# Designing a nanobody against a type I restriction enzyme R protein domain

The target is a bacterial type I restriction enzyme R protein N-terminal domain-containing protein.

Target sequence, possibly a single domain: MSEELLQRNLLESPGKIGIWDFYNIGATSVKTLKEYGIIRNVDYGEVEKKKIDGLIVQRKKVIAVIEYKKPSEFRTLSQQEKAIKQEIQVAKKLDSKIIIAT

Starting nanobody, numbered sequentially along the chain: QVQLVESGGRLVQTGGSLRLSCAASGDTFSNIIVGWFRQAPGKEREFVAAILWQVGSTYYADSVAGRFTISRDNAKNTVALQMNSLKPEDTAIYYCAANTRPSRSGEYNYWGQGTQVTVSS

Co-folded model of the target and the binder:
């Protein structure tokens, strides 16, 4: 089984609770999510090249963007802001919440 | 690995209330979505309610919206389902379920063993 097929399976087989689909996809760009039809096919601008660790989706509406962080990356407020700055930009463009999971 | 144990199911009369609890143990910091499902005899398991563990956002099946409330208890590792205005069609085994950050073995879907709720007329 090729690496590409394994990655495709992750994008095609989300976890499900109710109508929330949980995609645990690791380092996957917003552009790729759009190409797979997981999110709406619109122009997301600069964030299309950004990568996220996971997301929760309801009918292509992004409910939350997920970032996996080690607890040590959040010792100070400044570290917290820096550690999730890109994810905040993505979440704002997708009109979604942000989840930090350790 | 997360373990889920439901409690609180019992016999109640139509119009009554009941509170179910789901105790989560193990690596609960990995929890992403926690929810309740139910299954009546001879029927497929159906979604009831879900909560985003960290941020508290909730979602309900249409059949229970306005009557049931999912919440995290003061204990961080417990999810509750407050069920009001109960009807005979709410009779089922209620299951707690979680989607988590995948474990080293890839496991990310966990289920409790269920608790029986019976609503009599």
């Amino acid at each position: 089984m090729s690496e590409e097929l394994l990655q495709r399976n992750l994008l095609e087989s989300p976890g499900k609770i109710g109508i929330w689909d949980f995609y645990n996809i690791g380092a996957t760009s917003v552009k790729t999510l759009k190409e797979y039809g997981i999110i709406r096919n619109v122009d997301y601008g600069e964030v299309e090249k950004k990568k996220i660790d996971g997301l929760i989706v309801q009918r292509k509406k992004v409910i939350a963007v997920i970032e996996y962080k080690k607890p040590s990356e959040f010792r100070t407020l400044s570290q917290q802001e820096k550690a999730i700055k890109q994810e905040i930009q993505v979440a704002k463009k997708l009109d979604s919440k942000i989840i930090i999971a350790t | 690995q997360v373990q889920l144990v439901e409690s609180g199911g019992r016999l109640v009369q139509t119009g009554g209330s009941l509170r179910l609890s789901c105790a989560a143990s193990g690596d609960t910091f990995s929890n992403i979505i926690v929810g309740w499902f139910r299954q009546a005899p001879g029927k497929e398991r159906e979604f009831v309610a879900a909560i985003l563990w960290q941020v508290g956002s909730t979602y309900y099946a249409d059949s229970v919206a306005g009557r049931f409330t999912i919440s995290r208890d003061n204990a961080k590792n417990t999810v509750a389902l407050q069920m009001n205005s109960l009807k005979p069609e709410d009779t089922a085994i209620y299951y707690c379920a979680a989607n988590t950050r995948p474990s080293r073995s890839g496991e990310y879907n966990y289920w409790g063993q269920g608790t029986q709720v019976t609503v009599s007329s």

All structures and outcomes described here were predicted by computation, and none was measured experimentally.

1. Judged against the starting nanobody, the Y59N/A98Y design had a firmer predicted hold on the target, and it became the current lead. In CDR2, Tyr59 had rested against target Ile19 and Trp20. Asn59 kept those contacts and added hydrogen bonds to the backbone of target Ile17 and Ile19, a task suited to its short amide side chain. CDR3 position 98 made no steady contact as either residue, so Asn59 was the likelier, though unproven, source of the gain.

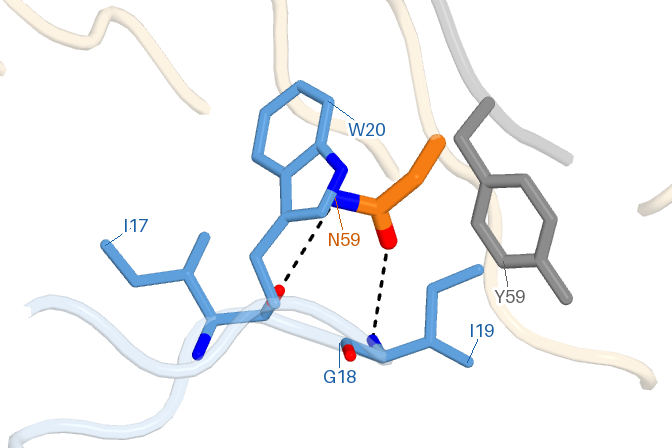
Y59N beside target Ile17, Gly18, Ile19 and Trp20, with the old side chain gray, the new one orange and target residues blue. Only one of the repeated predictions is pictured each time, with dashes for its possible hydrogen bonds; the text goes by what most predictions agree on, which may be fewer bonds.

2. For I32K, S105V and Y108N, the predicted consequence for complex formation was a large loss. Ile32 in CDR1 had touched target Ala101, and Tyr108 in CDR3 had leaned on target Ile17. Neither polar replacement found a steady partner, while Val105 only grazed target Leu10. The binder's Asn59 also lost its hydrogen bonds. Removing nonpolar contacts from both loops probably unsettled the interface.

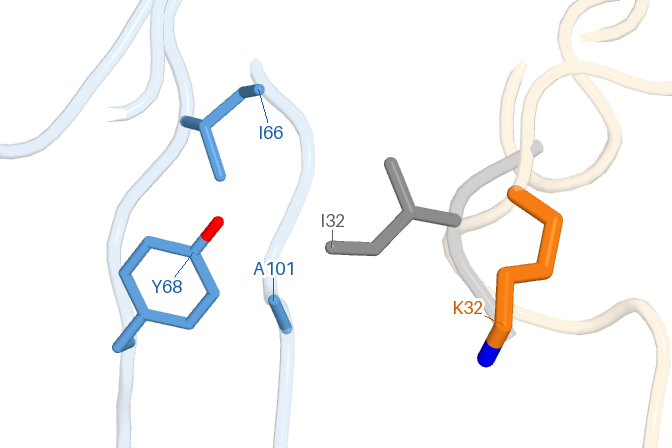
I32K with target Ile66, Tyr68 and Ala101.

3. Once L52F and P102G were introduced, the predicted interaction weakened sharply. Leu52 in CDR2 had nestled against target Trp20, Ile56 and Ile99, and Pro102 in CDR3 against target Asn24 and Tyr68. The design could not be placed reliably on the target, so its contacts were unknown. The phenyl ring may have fitted poorly, or glycine may have loosened the loop.

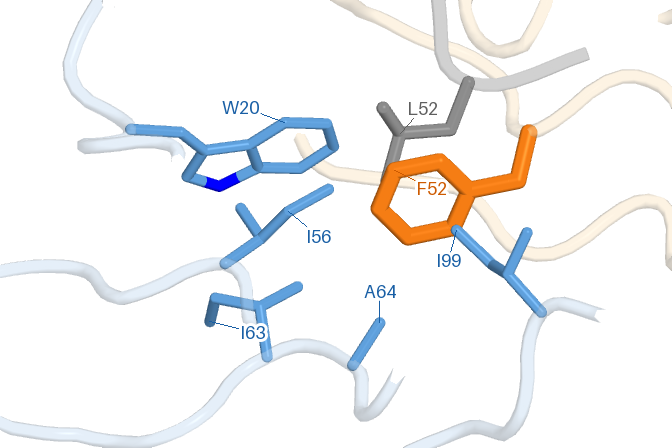
L52F with target Trp20, Ile56, Ile63, Ala64 and Ile99.

4. With I32T and A50S, predicted affinity fell steeply. Thr32 traded target Ala101 for Ile99, Ser50 in CDR2 skimmed target Ile17 and Trp20 as alanine had, and the binder's Tyr108 lost target Ile17. Both mutations put hydroxyl groups beside nonpolar surface, which may have been costly, but the modest contact changes did not account for so large a drop.

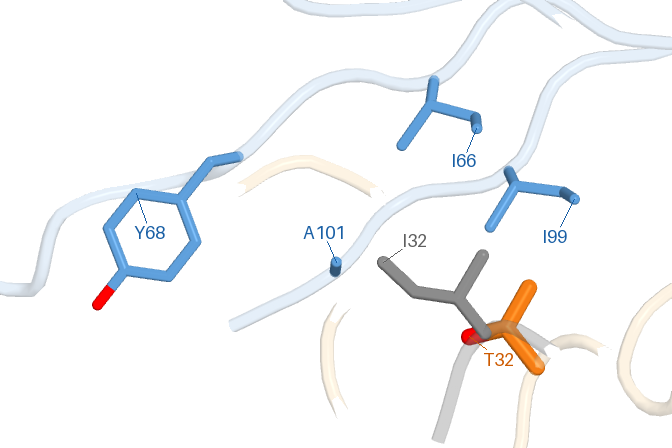
I32T with target Ile66, Tyr68, Ile99 and Ala101.

5. The predicted effect of A50M, L52V and Q54V on binding was a large reduction. No dependable pose emerged for this remodelled CDR2. Valine was shorter than Leu52 and could not replace the hydrogen bond from Gln54 to the backbone of target Ile100, while methionine needed more room than Ala50 beside target Trp20. Any of these could have contributed.

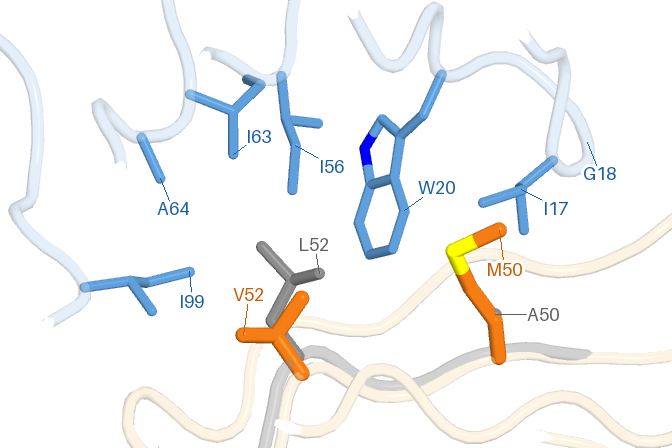
L52V and A50M, laid onto the earlier design's pose, with target Ile17, Trp20, Ile56 and Ile99.

6. Judged against the current lead, the I51L/S57I design's predicted hold was neither firmer nor looser, and the mutations were not kept. CDR2 position 51 had no steady contact before or after. Ile57 stayed against target Trp20 but exchanged serine's hydrogen bond to target Lys97 for a nonpolar contact with target Ile63. The two effects may have cancelled.

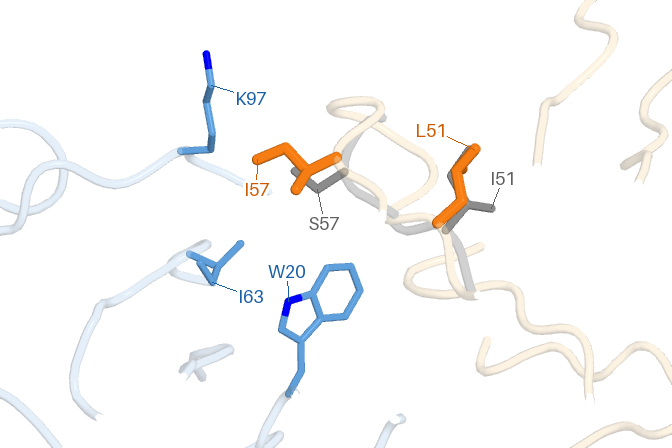
S57I and I51L with target Trp20, Ile63 and Lys97.

7. For S30G, N59R and P102V, the modelled consequence was a large loss, with no trustworthy pose. Ser30 in CDR1 had only brushed target Thr102, whereas Asn59 and Pro102 had made firm contacts. Arginine was plausibly too long to reproduce the backbone hydrogen bonds of Asn59, although its share of the loss could not be separated.

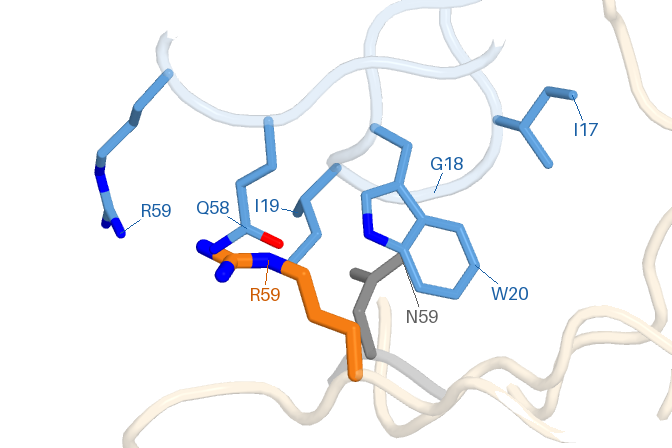
N59R with target Ile17, Ile19, Trp20, Gln58 and Arg59.

8. Once S57T, N59Y and P102S were introduced, the predicted interaction weakened. Tyr59 still lay against target Ile19 and Trp20, but without the backbone hydrogen bonds. Thr57 lost the hydrogen bond to target Lys97, and Ser102 kept only a faint contact with target Asn24 and none with Tyr68. Each mutation gave something up, so the loss may have been cumulative.

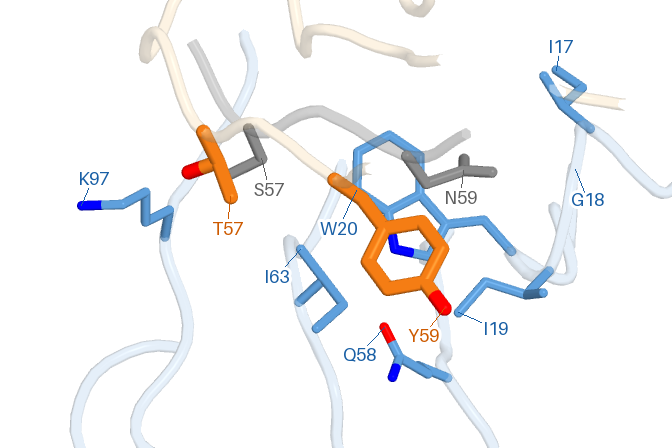
N59Y and S57T with target Ile17, Ile19, Trp20, Ile63 and Lys97.

9. With S105T and Y108F in CDR3, predicted affinity rose, and this design became the current lead. Phe108 preserved the ring contact with target Ile17, suggesting that the tyrosine hydroxyl was dispensable. Thr105, like serine, only grazed target Gly15. The binder's Val55 gained a contact with target Ile99, but the mutated sites themselves offered no clear explanation.

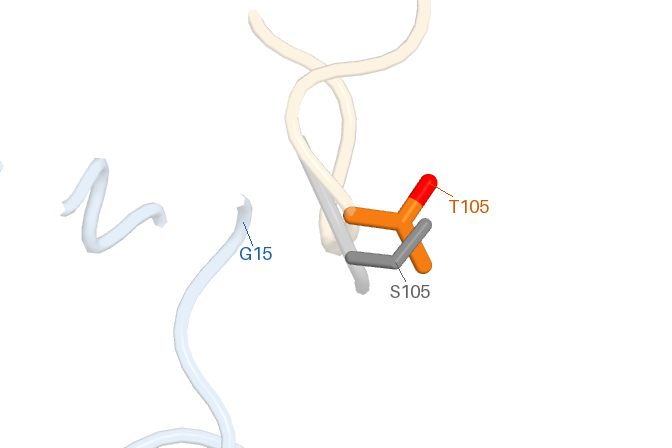
S105T with target Gly15.

10. The predicted effect of F29G and T105G was an improvement, and both were carried forward into the current lead. Phe29 in CDR1 had only skimmed target Ile100 and Thr102, and Gly29 remained near Thr102. Gly105 lay lightly against target Gly15 and Phe22, while the binder's Ile32 lost its firm contact with target Ala101. The contacts did not explain the gain, though glycine may have let the loops settle more easily.

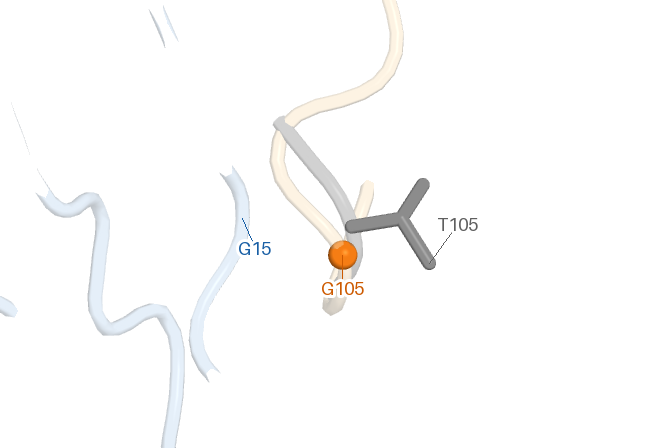
T105G with target Gly15.

11. Judged against the current lead, the I32N/S103Y design had a looser predicted hold. In CDR3, the backbone of Ser103 had hydrogen-bonded to target Asn24. Tyr103 instead spread across target Phe22, Ile56, Ile66, Ile99 and Ala101, and Asn32 lost isoleucine's light contacts. The pose shifted, forming new hydrogen bonds to target Tyr68 and Thr102 but breaking the contacts of binder Phe47 with target Ile17 and binder Leu52 with target Ile99. Asn59 also lost its bond to target Ile19. The new contacts apparently did not repay the displaced ones.

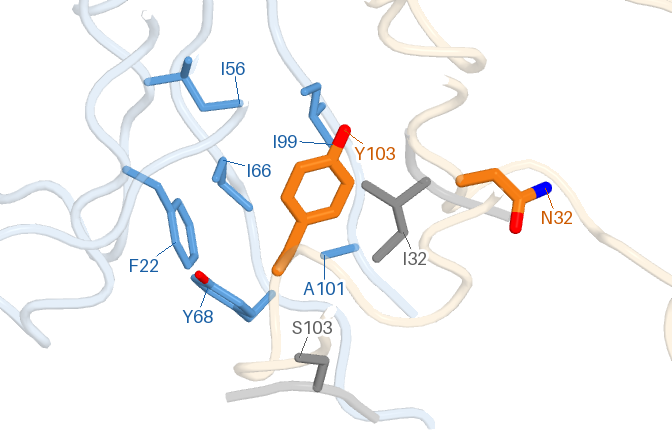
S103Y and I32N, with the old binder laid onto the new pose, near target Phe22, Ile56, Ile66, Tyr68, Ile99 and Ala101.

12. For G105L and F108N, the predicted consequence for complex formation was a loss. Neither new side chain engaged the target steadily, and the ring contact with target Ile17 disappeared. Binder Leu52 and Val55 also let go of target Ile99, despite new CDR3 contacts with target Phe22 and Ser13. As in design 2, asparagine seemed a poor substitute for a ring at position 108.

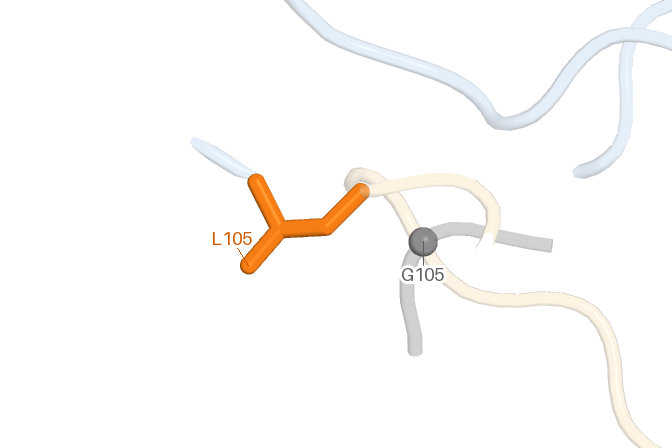
G105L, with no target residue close enough to be drawn.

13. Once A50W and V55A were introduced, the predicted interaction weakened greatly. Trp50 reached target Ile17, Trp20 and Ile56, but the binder's Leu52 lost the latter two, suggesting competition for the same space. Ala55 retained only a slight touch on target Lys97, giving up valine's backbone hydrogen bond to it and the contact with target Ile99.

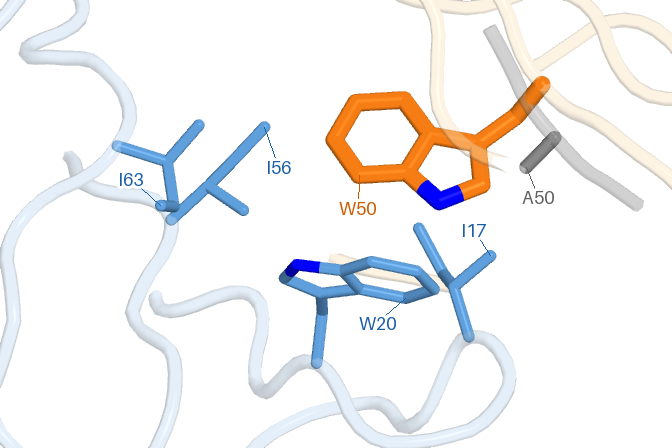
A50W with target Ile17, Trp20, Ile56 and Ile63.

14. With G105Q and G106W, predicted affinity fell. Gln105 found no steady partner. Where Gly106 in CDR3 had brushed target Ile17 and Phe22, tryptophan pressed against Gly15, Phe22 and Tyr23. The backbone of binder Ser103 lost its hydrogen bond to target Asn24, so the added bulk may have distorted the loop.

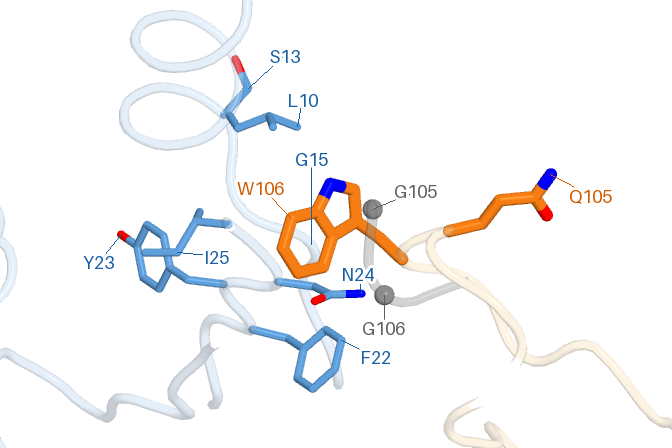
G106W and G105Q with target Gly15, Phe22, Tyr23 and Asn24.

15. The predicted effect of Q54M and N59L was a large reduction. Leu59 covered target Gly18, Ile19 and Trp20, while Met54 only grazed target Ile99 and Ile100. Neither could form the hydrogen bonds that the amides had made to the target backbone, and binder Leu52 and Val55 also lost target Ile99. Nonpolar contact seemed unable to replace those bonds.

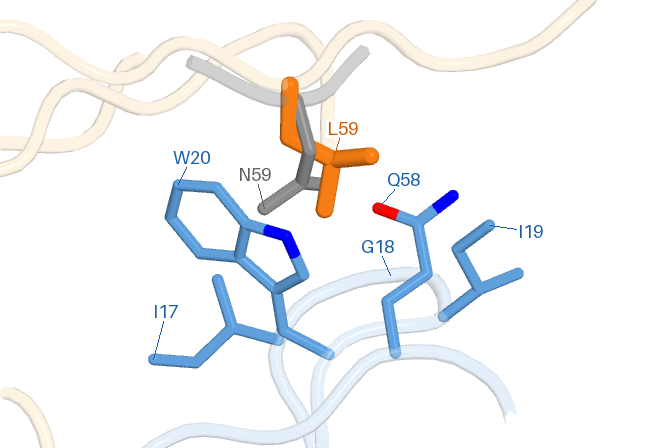
N59L with target Ile17, Gly18, Ile19 and Trp20.

16. The N99L/P102F/G105T design had a firmer predicted hold and became the current lead. In CDR3, Asn99 had only skimmed target Ile17 and Phe22, whereas Leu99 sat snugly against both, matching their nonpolar character. Pro102 had by then lost steady contact, and Phe102 merely brushed target Asn24. Thr105 lightly touched target Leu10 and Gly15. Binder Gly29 gained backbone hydrogen bonds to target Thr102 and Ile32 regained target Phe22, although Val55 lost some of its contacts. Leu99 offered the clearest explanation, but was not tested alone.

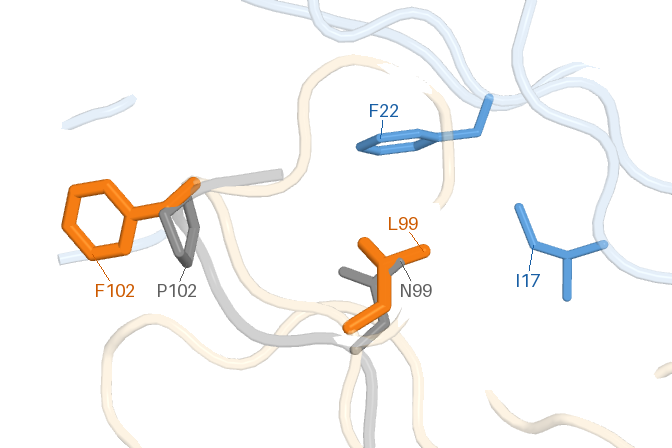
N99L and P102F with target Ile17 and Phe22.

17. For L52N and R101M, the modelled consequence was a loss. Met101 in CDR3 preserved arginine's backbone hydrogen bond to target Asn24 and its contacts with target Tyr68 and Ala101, and added Thr102. Asn52 kept target Trp20 but exchanged Ile56 for Ile99, while binder Ala50 and Ile32 each lost contact. A polar amide among nonpolar residues was the likelier liability.

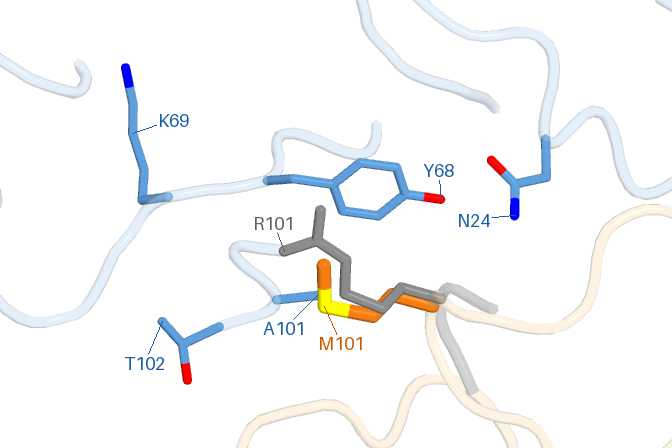
R101M with target Asn24, Tyr68, Lys69, Ala101 and Thr102.

18. Once N59Y and R104P were introduced, the predicted interaction weakened markedly. Tyr59 again lacked asparagine's backbone hydrogen bonds. Arg104 in CDR3 had formed a salt bridge with Glu3 and rested against Leu6 on a target helix, whereas uncharged proline only grazed target Leu10. Both losses probably mattered, outweighing a new hydrogen bond from binder Arg101 to the backbone of target Lys69.

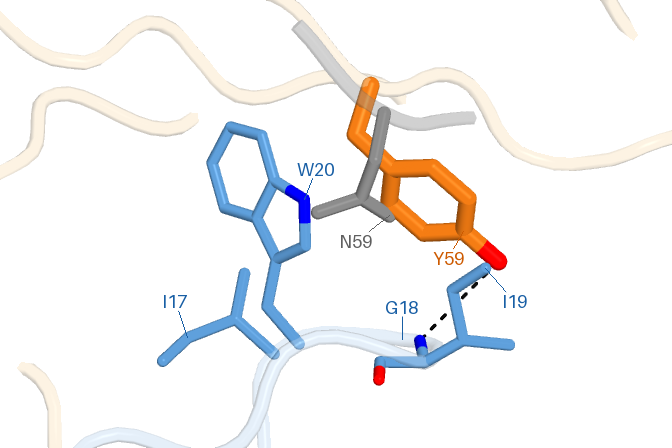
N59Y with target Ile17, Gly18, Ile19 and Trp20.

19. With G29F and N59Y, both restoring starting residues, predicted affinity fell steeply. Phe29 kept the backbone-to-backbone hydrogen bond with target Thr102 but lost glycine's other bond to it. Tyr59 lay across target Gly18, Ile19 and Trp20 without hydrogen bonding, and the binder's framework Phe47 lost target Gly18. Every design that replaced Asn59 had fared worse, supporting its importance, though each carried other mutations.

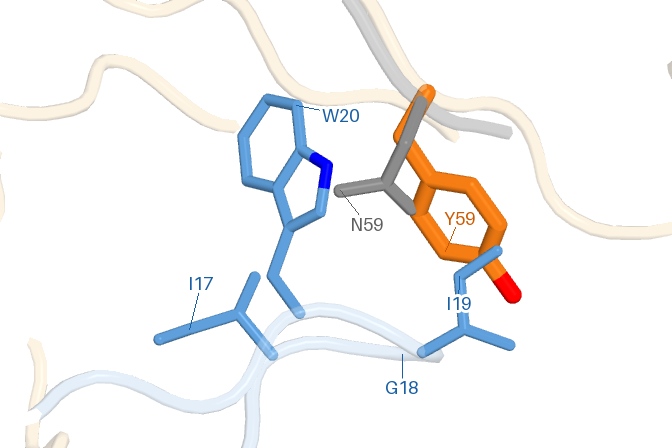
N59Y with target Ile17, Gly18, Ile19 and Trp20.

Design 16 was the best overall, with a confidently modelled interface and far better predicted binding than the starting nanobody. It carried F29G, Y59N, A98Y, N99L, P102F, S105T and Y108F.

Final sequence: QVQLVESGGRLVQTGGSLRLSCAASGDTGSNIIVGWFRQAPGKEREFVAAILWQVGSTNYADSVAGRFTISRDNAKNTVALQMNSLKPEDTAIYYCAYLTRFSRTGEFNYWGQGTQVTVSS

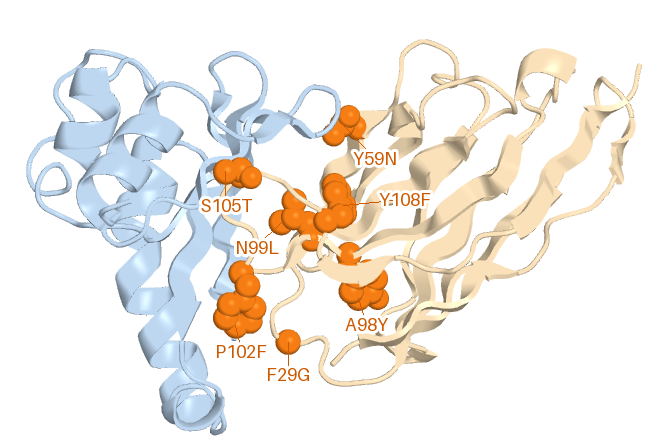
The final complex, with the target pale blue, the binder pale orange and side chains that differ from the start shown as orange spheres.

For this target, the predictions favored nonpolar side chains over the strand residues Ile17, Trp20, Phe22, Ile56 and Ile66. The binder supplied these through Ile32, Ile33, Phe47, Leu52, Leu99 and Phe108, with a small Ala50 beside Leu52 and with Val55 against target Lys97.

Around that core, they favored polar groups with specific partners. Binder Asn59 bonded to the backbone of target Ile17 and Ile19, Gln54 to that of target Ile100, and Arg104 paired with target Glu3. The binder's backbone reached target Thr102 from Gly29, and target Asn24 from positions 101 and 103. Binder position 105 did best as glycine or threonine.

The predictions disfavored polar replacements at binder positions 32, 50 and 52, loss of the ring at 108, and removal of the amides at 54 and 59. Bulky residues at 50, 103 and 106 added contacts but appeared to displace more useful ones. Because every design combined mutations, these preferences remained inferences, strongest where the same pattern recurred.